# Nanobody replacements against SepF

The target is the cell division inhibitor SepF from Actinomadura.

Target sequence: MVKSLRPQNYNEVLYVGHFFRKGVPVLMDLTDLTDGDAKRLVDFATGLVFGRGGALDRVDRKLFLLQP

Starting nanobody, numbered sequentially: EVQLLESGGGLVQPGGSLRLSCAASGFTLRDSSMSWVRQAPGKGPEWVSGILRGSGYTYYADSVKGRFTISRDNSKNTLYLQMNSLRAEDTAVYYCAKTQNDPTGPPFAYRGQGTLVTVSS

This is the structural model for those sequences.
């Protein structure tokens, strides 16, 4: 099952990290965010994923898939 | 190299069904996360559905949940999109796309020529 989350800020992106660390693939939907805010959250997700050996795919302009 | 060939598009009435196919070559479909993307006339691309490499877990845009089903046949290296309960707003050119482990690159870098789906009375 892929967990879909639409985080709006850094506090909400922690939920992305929680599910990812439990081995659950996460669809991170940033379509409501500005490009700058989205980039900050993508940078967080990049560090999380690559530091743990997973994959981070961009499936649309502001839609990202984190795979453990 | 990587080639994707979509087929199965056509004209269908509202409420109808179509199954799109995407023949992949130059890579093993199971080893890549795959998507269907559509582009309606005069609009930008819209991601529709994806299937994870390996596991094959599927996920969908809200606009198509419950109506569309993505699947793959690894023995034929072919991706499918079953579209049911079609609506006029589903009219678009549909592309299959291979994703990469690169969050900074353009989405849909590897896609086929597309197949046209027209939903009209």
């Amino acid at each position: 099952m892929v967990k879909s989350l639409r985080p709006q800020n850094y506090n909400e992106v922690l939920y992305v990290g929680h599910f990812f660390r439990k081995g659950v693939p996460v669809l991170m939907d940033l379509t409501d965010l500005t490009d700058g805010d989205a980039k900050r959250l993508v940078d967080f997700a990049t560090g999380l994923v690559f530091g743990r050996g997973g994959a981070l795919d961009r499936v649309d302009r502001k839609l990202f898939l984190l795979q453990p | 190299e990587v080639q994707l060939l979509e087929s199965g598009g056509g004209l269908v009435q509202p409420g109808g069904s179509l199954r799109l196919s995407c023949a992949a070559s130059g890579f093993t479909l199971r080893d890549s996360s795959m998507s269907w993307v559509r582009q309606a006339p005069g609009k930008g691309p819209e991601w529709v559905s994806g299937i994870l490499r390996g596991s094959g877990y599927t996920y969908y845009a809200d606009s198509v949940k419950g109506r569309f089903t993505i699947s793959r046949d690894n023995s034929k290296n072919t991706l499918y999109l079953q579209m049911n309960s079609l609506r006029a707003e589903d009219t678009a050119v549909y592309y299959c796309a291979k994703t990469q482990n690169d969050p900074t690159g353009p989405p849909f870098a590897y896609r086929g020529q597309g197949t046209l789906v027209t939903v009209s009375s």

All structures and outcomes here are computed predictions, with nothing measured in a laboratory.

## p.Tyr57Met/p.Pro103Trp

Q: Binder Tyr57 in CDR2 touches target Met1, and Pro103 in CDR3 rests against target Leu56 and Phe64. Does p.Tyr57Met/p.Pro103Trp hurt binding?

A: Yes, predicted binding suffers, and the start remains the baseline, the best design so far. No reliable pose emerges. Tryptophan may crowd the site, but either replacement could be responsible.

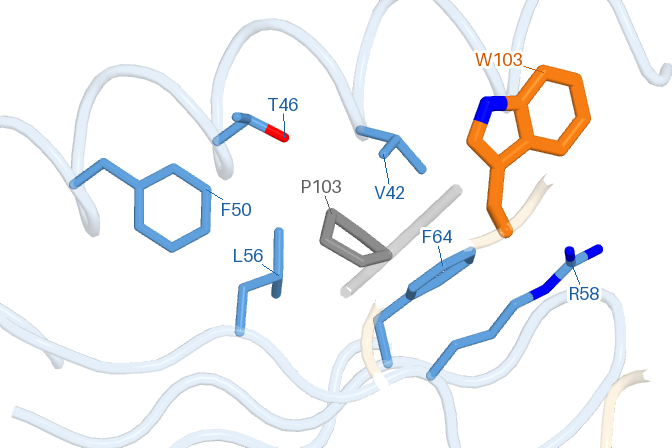
p.Pro103Trp is overlaid on the earlier pose, with the old side chain gray, the new one orange, and target residues including Leu56 and Phe64 blue. Throughout, dashed lines are the polar contacts of just the one model drawn; the text follows the consensus of the predictions, so the two can differ.

## p.Leu52His/p.Gly105Ser

Q: Binder Leu52 in CDR2 meets target Val2, Pro25, Leu65 and Gln67, while the Gly105 backbone in CDR3 hydrogen-bonds to target Arg58. How would p.Leu52His/p.Gly105Ser change the interaction?

A: It is predicted to weaken, so neither replacement stays. The pose is uncertain. Polar histidine may suit this greasy patch poorly, or serine may restrict the loop.

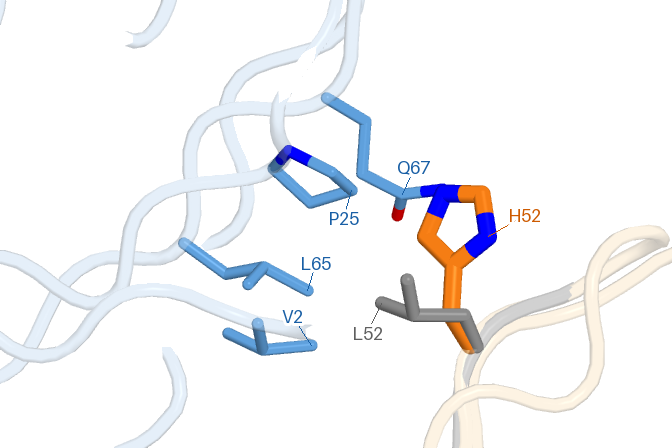
p.Leu52His is overlaid on the earlier pose near target Val2, Pro25, Leu65 and Gln67.

## p.Tyr59Thr

Q: Binder Tyr59 in CDR2 lies against target Val2, Leu27 and Leu65. Is binding gained or reduced with p.Tyr59Thr?

A: Reduced, in the prediction, so tyrosine stays. The binder cannot be placed confidently. Threonine is probably too short to cover these hydrophobic residues.

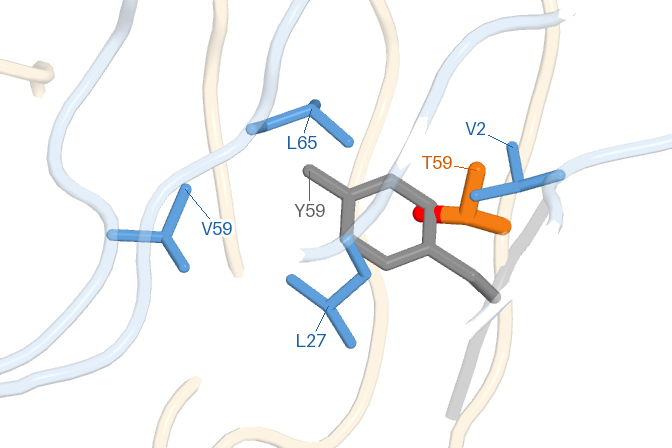
p.Tyr59Thr appears with target Val2, Leu27 and Leu65.

## p.Tyr59Arg

Q: Does p.Tyr59Arg, facing the same three target residues, hurt binding?

A: Yes, modelled binding suffers, and the baseline holds. Again there is no dependable pose. Arginine offers length but adds charge, suggesting that the patch prefers a broad, uncharged ring.

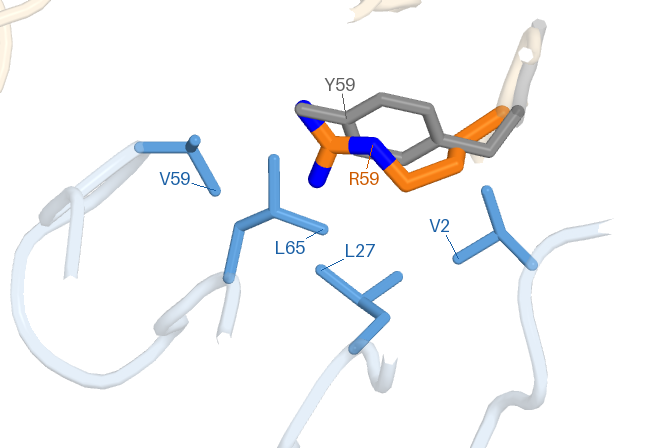
p.Tyr59Arg is overlaid on the earlier pose near target Val2, Leu27 and Leu65.

## p.Asn101Phe

Q: Binder Asn101 in CDR3 touches target Ala55 and hydrogen-bonds to the target's Leu56 backbone. How would p.Asn101Phe change the interaction?

A: It is expected to weaken, so asparagine stays. The new contacts are uncertain, but a phenylalanine side chain cannot form that hydrogen bond, which may explain the loss.

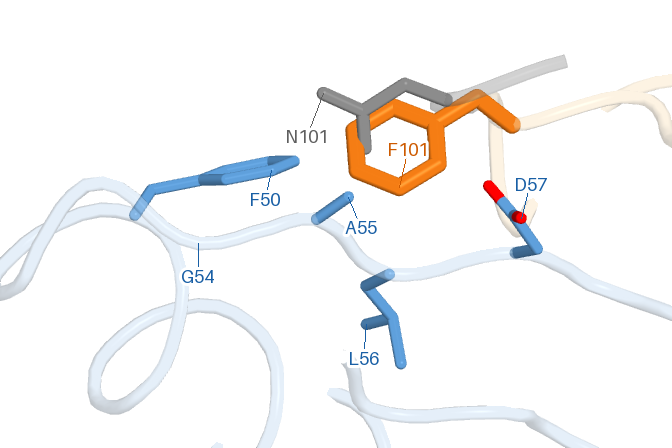
p.Asn101Phe is overlaid on the earlier pose near target Ala55 and Leu56.

## p.Leu52Ile/p.Thr104Tyr

Q: Binder Leu52 meets target Val2, Pro25, Leu65 and Gln67, while Thr104 in CDR3 only grazes target Arg58. Is binding gained or reduced with p.Leu52Ile/p.Thr104Tyr?

A: Gained, as modelled, and both replacements enter the baseline. Ile52 keeps the old contacts except Gln67. Tyr104 reaches a target helix, resting on Val42 and hydrogen-bonding to Asp43 and Thr46. That reach plausibly helps, though neither replacement is tested alone.

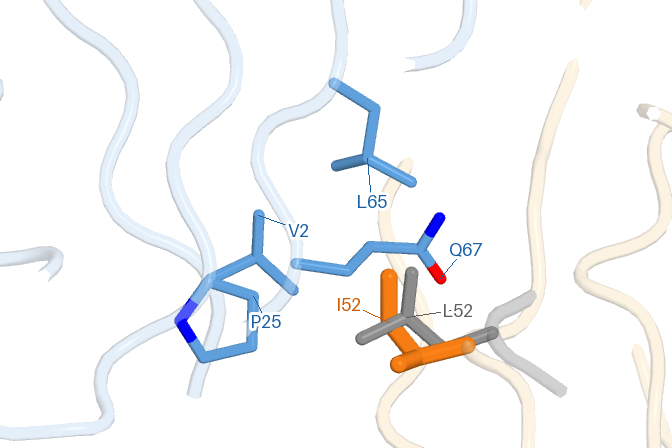
p.Leu52Ile appears with target Val2, Pro25, Leu65 and Gln67.

## p.Tyr57Trp/p.Pro103Val

Q: Binder Tyr57 now touches target Met1 and Pro25, and Pro103 meets target Leu56 and Phe64. Does p.Tyr57Trp/p.Pro103Val hurt binding?

A: Yes, predicted binding suffers, and the pair is dropped. Trp57 trades target Pro25 for Val2, while Val103 adds target Val42 and Asp57. However, binder Thr99 loses its hydrogen bond to Asp57, and binder Asn101 and Tyr104 lose packing, suggesting a disturbed CDR3.

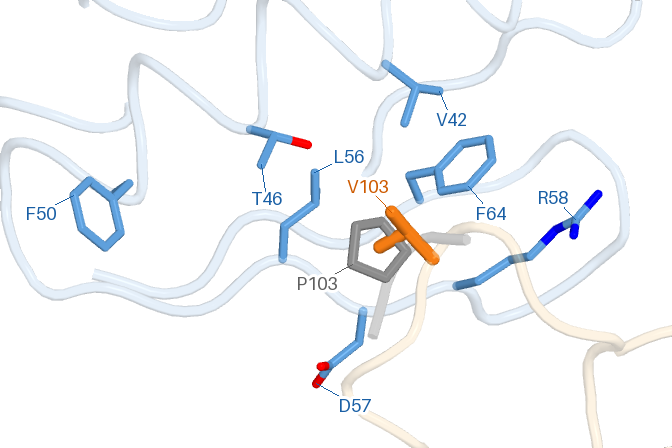
p.Pro103Val appears with target Val42, Leu56, Asp57 and Phe64.

## p.Thr99His/p.Asp102Gln

Q: In CDR3, Thr99 touches and hydrogen-bonds to target Asp57, and Asp102 pairs backbone to backbone with target Leu56. How would p.Thr99His/p.Asp102Gln change the interaction?

A: Little change is predicted, so the baseline stands. His99 keeps the contact without the hydrogen bond, and Gln102 keeps the pairing. The backbones of binder Gln100 and Gln102 gain bonds to Asp57, perhaps offsetting that loss and reduced packing by binder Pro103 and Phe108.

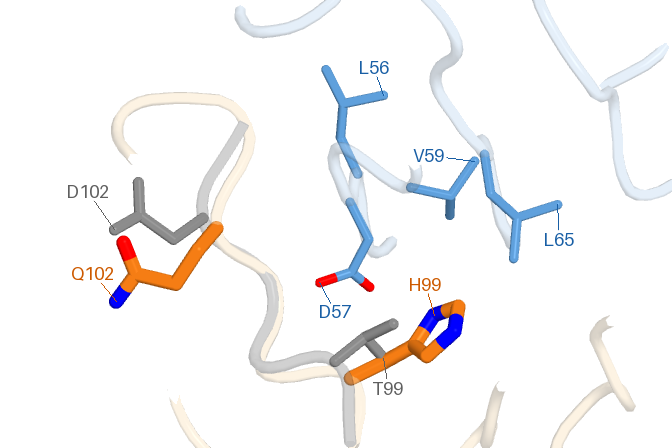
p.Thr99His/p.Asp102Gln appears with target Leu56 and Asp57.

## p.Pro103Leu

Q: Binder Pro103 still rests on target Leu56 and Phe64. Is binding gained or reduced with p.Pro103Leu?

A: Greatly reduced, by prediction, so proline stays. No trustworthy pose results. Leucine is also hydrophobic, so proline's compact shape or backbone constraint probably matters.

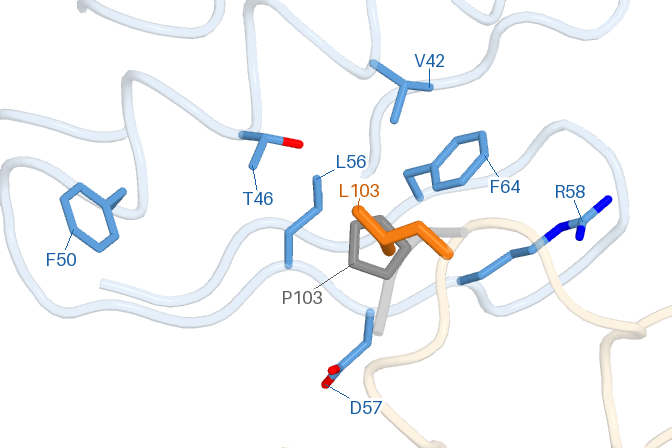
p.Pro103Leu appears with target Val42, Leu56 and Phe64.

## p.Ile52Val

Q: Binder Ile52 contacts target Val2, Pro25 and Leu65. Does p.Ile52Val hurt binding?

A: No, it is predicted to help, and it joins the baseline. Val52 touches target Leu65 and Gln67, and binder Arg53 now meets Gln67 too. A smaller side chain may let CDR2 settle against this strand.

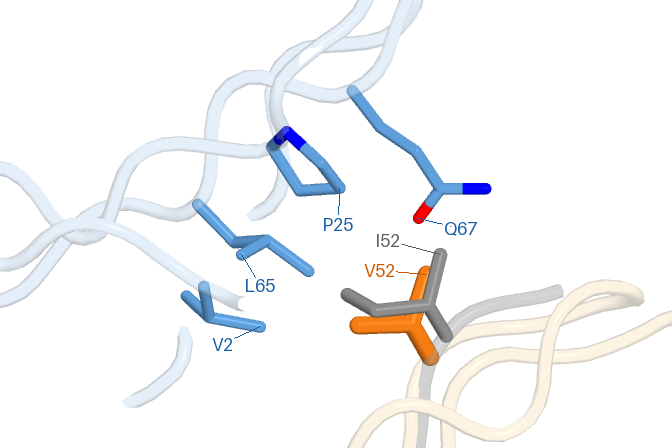
p.Ile52Val appears with target Pro25, Leu65 and Gln67.

## p.Tyr57Arg

Q: Binder Tyr57 leans on target Met1 and Pro25. How would p.Tyr57Arg change the interaction?

A: It is predicted to weaken sharply, so tyrosine stays. The pose is unresolved. Those nonpolar side chains probably suit an aromatic ring better than a flexible, charged chain.

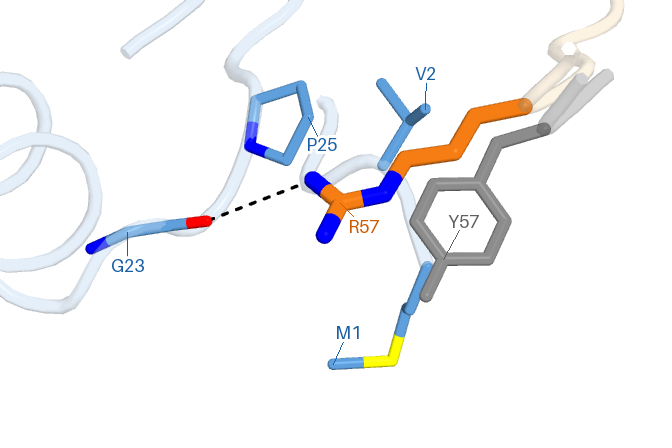
p.Tyr57Arg appears with target Met1 and Pro25.

## p.Asp102Ala

Q: In this baseline, binder Asp102 only brushes target Leu56 and Arg58. Is binding gained or reduced with p.Asp102Ala?

A: Greatly reduced, as computed, so aspartate stays. Ala102 forms a backbone hydrogen bond with Leu56, so the contacts do not explain the loss. Glutamine is tolerated alongside p.Thr99His, hinting that a polar side chain supports the loop.

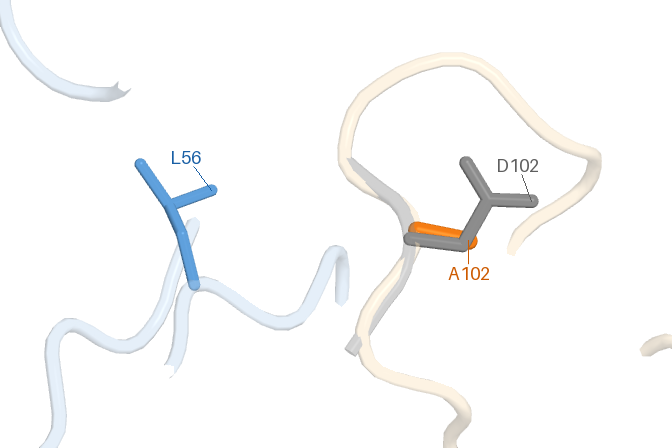
p.Asp102Ala appears with target Leu56.

## p.Pro103Val

Q: Binder Pro103 now sits against target Val42, Leu56 and Phe64. Does p.Pro103Val alone hurt binding?

A: Yes, predicted binding suffers badly, and the baseline holds. Val103 keeps those contacts and adds target Asp57, but binder Asn101 loses its packing on target Ala55 and its hydrogen bonds to Leu56 and Asp57. Proline likely holds the loop in line with this strand.

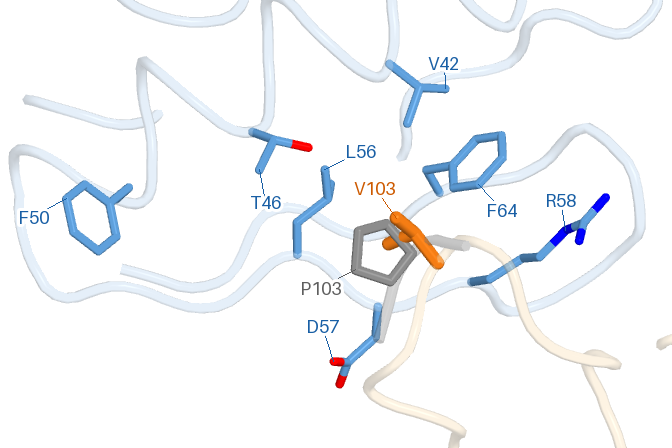
p.Pro103Val appears with target Val42, Leu56, Asp57 and Phe64.

## p.Ser33His

Q: Binder Ser33 in CDR1 hydrogen-bonds to target Gln67. How would p.Ser33His change the interaction?

A: It is predicted to strengthen, and His33 enters the baseline. The ring exchanges that bond for packing on target Val59, Leu65 and Gln67, probably filling space that serine leaves open. Binder Arg53, Gln100 and Asp102 gain backbone hydrogen bonds, while Asn101 loses its bond to target Asp57.

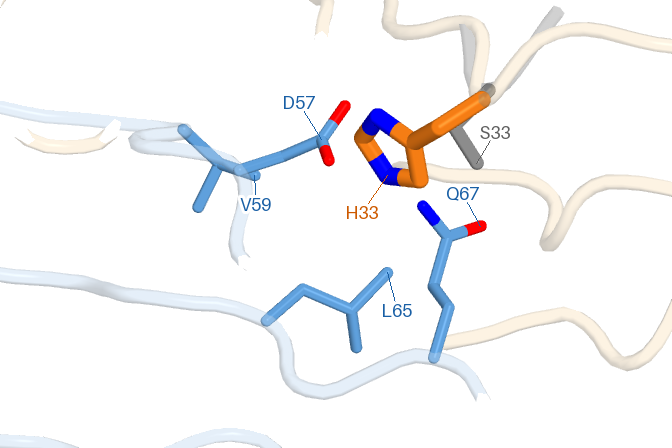
p.Ser33His appears with target Val59, Leu65 and Gln67.

## p.Val52Thr/p.Arg53Gly

Q: Binder Val52 now touches target Pro25 and Gln67. Its neighbour Arg53 lies against Gln67 and bonds to it through the backbone. Is binding gained or reduced with p.Val52Thr/p.Arg53Gly?

A: Greatly reduced, as modelled, so neither stays. Thr52 retains only Gln67, which Gly53 scarcely reaches. Binder His33 shifts from target Val59 and Gln67 to Asp57, which loses its bond with binder Thr99. Added polarity, a looser loop or both may be responsible.

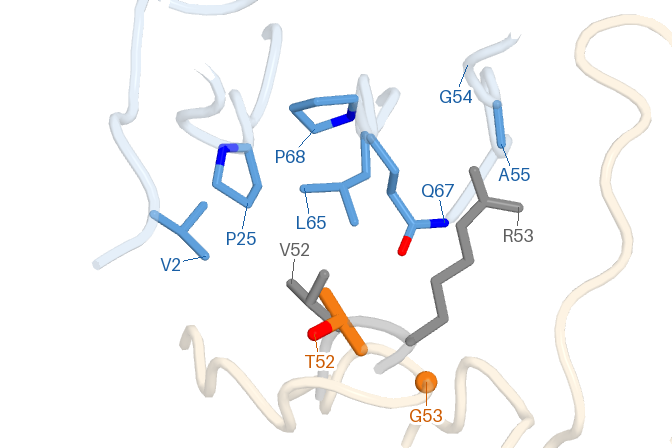
p.Val52Thr/p.Arg53Gly appears with target Pro25, Leu65 and Gln67.

## p.Pro107Gly

Q: Binder Pro107 in CDR3 rests against target Arg58 and Asp60. Does p.Pro107Gly hurt binding?

A: Yes, predicted binding falls steeply, so proline stays. No convincing pose emerges. Glycine probably costs both contact surface and loop rigidity.

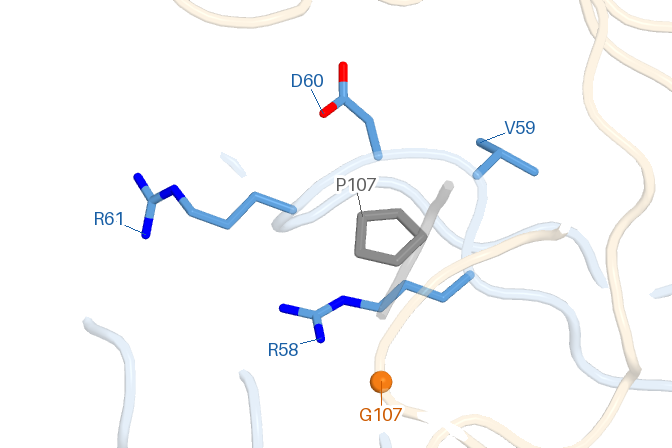
p.Pro107Gly is overlaid on the earlier pose near target Arg58 and Asp60.

## p.Ser33His/p.Leu52Val/p.Thr104Tyr

The best design carries these three replacements. Its pose is confident, and its predicted binding is far better than the start's.

Final sequence: EVQLLESGGGLVQPGGSLRLSCAASGFTLRDSHMSWVRQAPGKGPEWVSGIVRGSGYTYYADSVKGRFTISRDNSKNTLYLQMNSLRAEDTAVYYCAKTQNDPYGPPFAYRGQGTLVTVSS

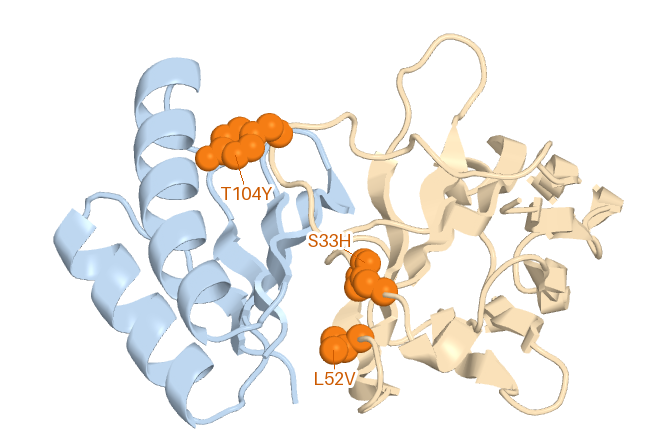
The whole final complex shows the target in pale blue, the binder in pale orange, and the side chains changed from the start as orange spheres.

## What SepF wants from a binder

The predictions favor a CDR3 that follows the target strand from Ala55 to Asp60, with polar residues at binder positions 101 and 102 and prolines at 103 and 107. Binder Tyr104 extends the interface to the helix, while framework Trp47, never varied, covers target Val59, Asp60 and Leu63.

On the neighbouring, largely hydrophobic surface, they favor histidine at binder position 33, a small nonpolar valine at 52 beside Arg53, and tyrosines at 57 and 59. They disfavor arginine in place of either tyrosine, threonine at 59, phenylalanine at 101, alanine at 102, and the loss of either proline, even when the replacement adds a contact of its own.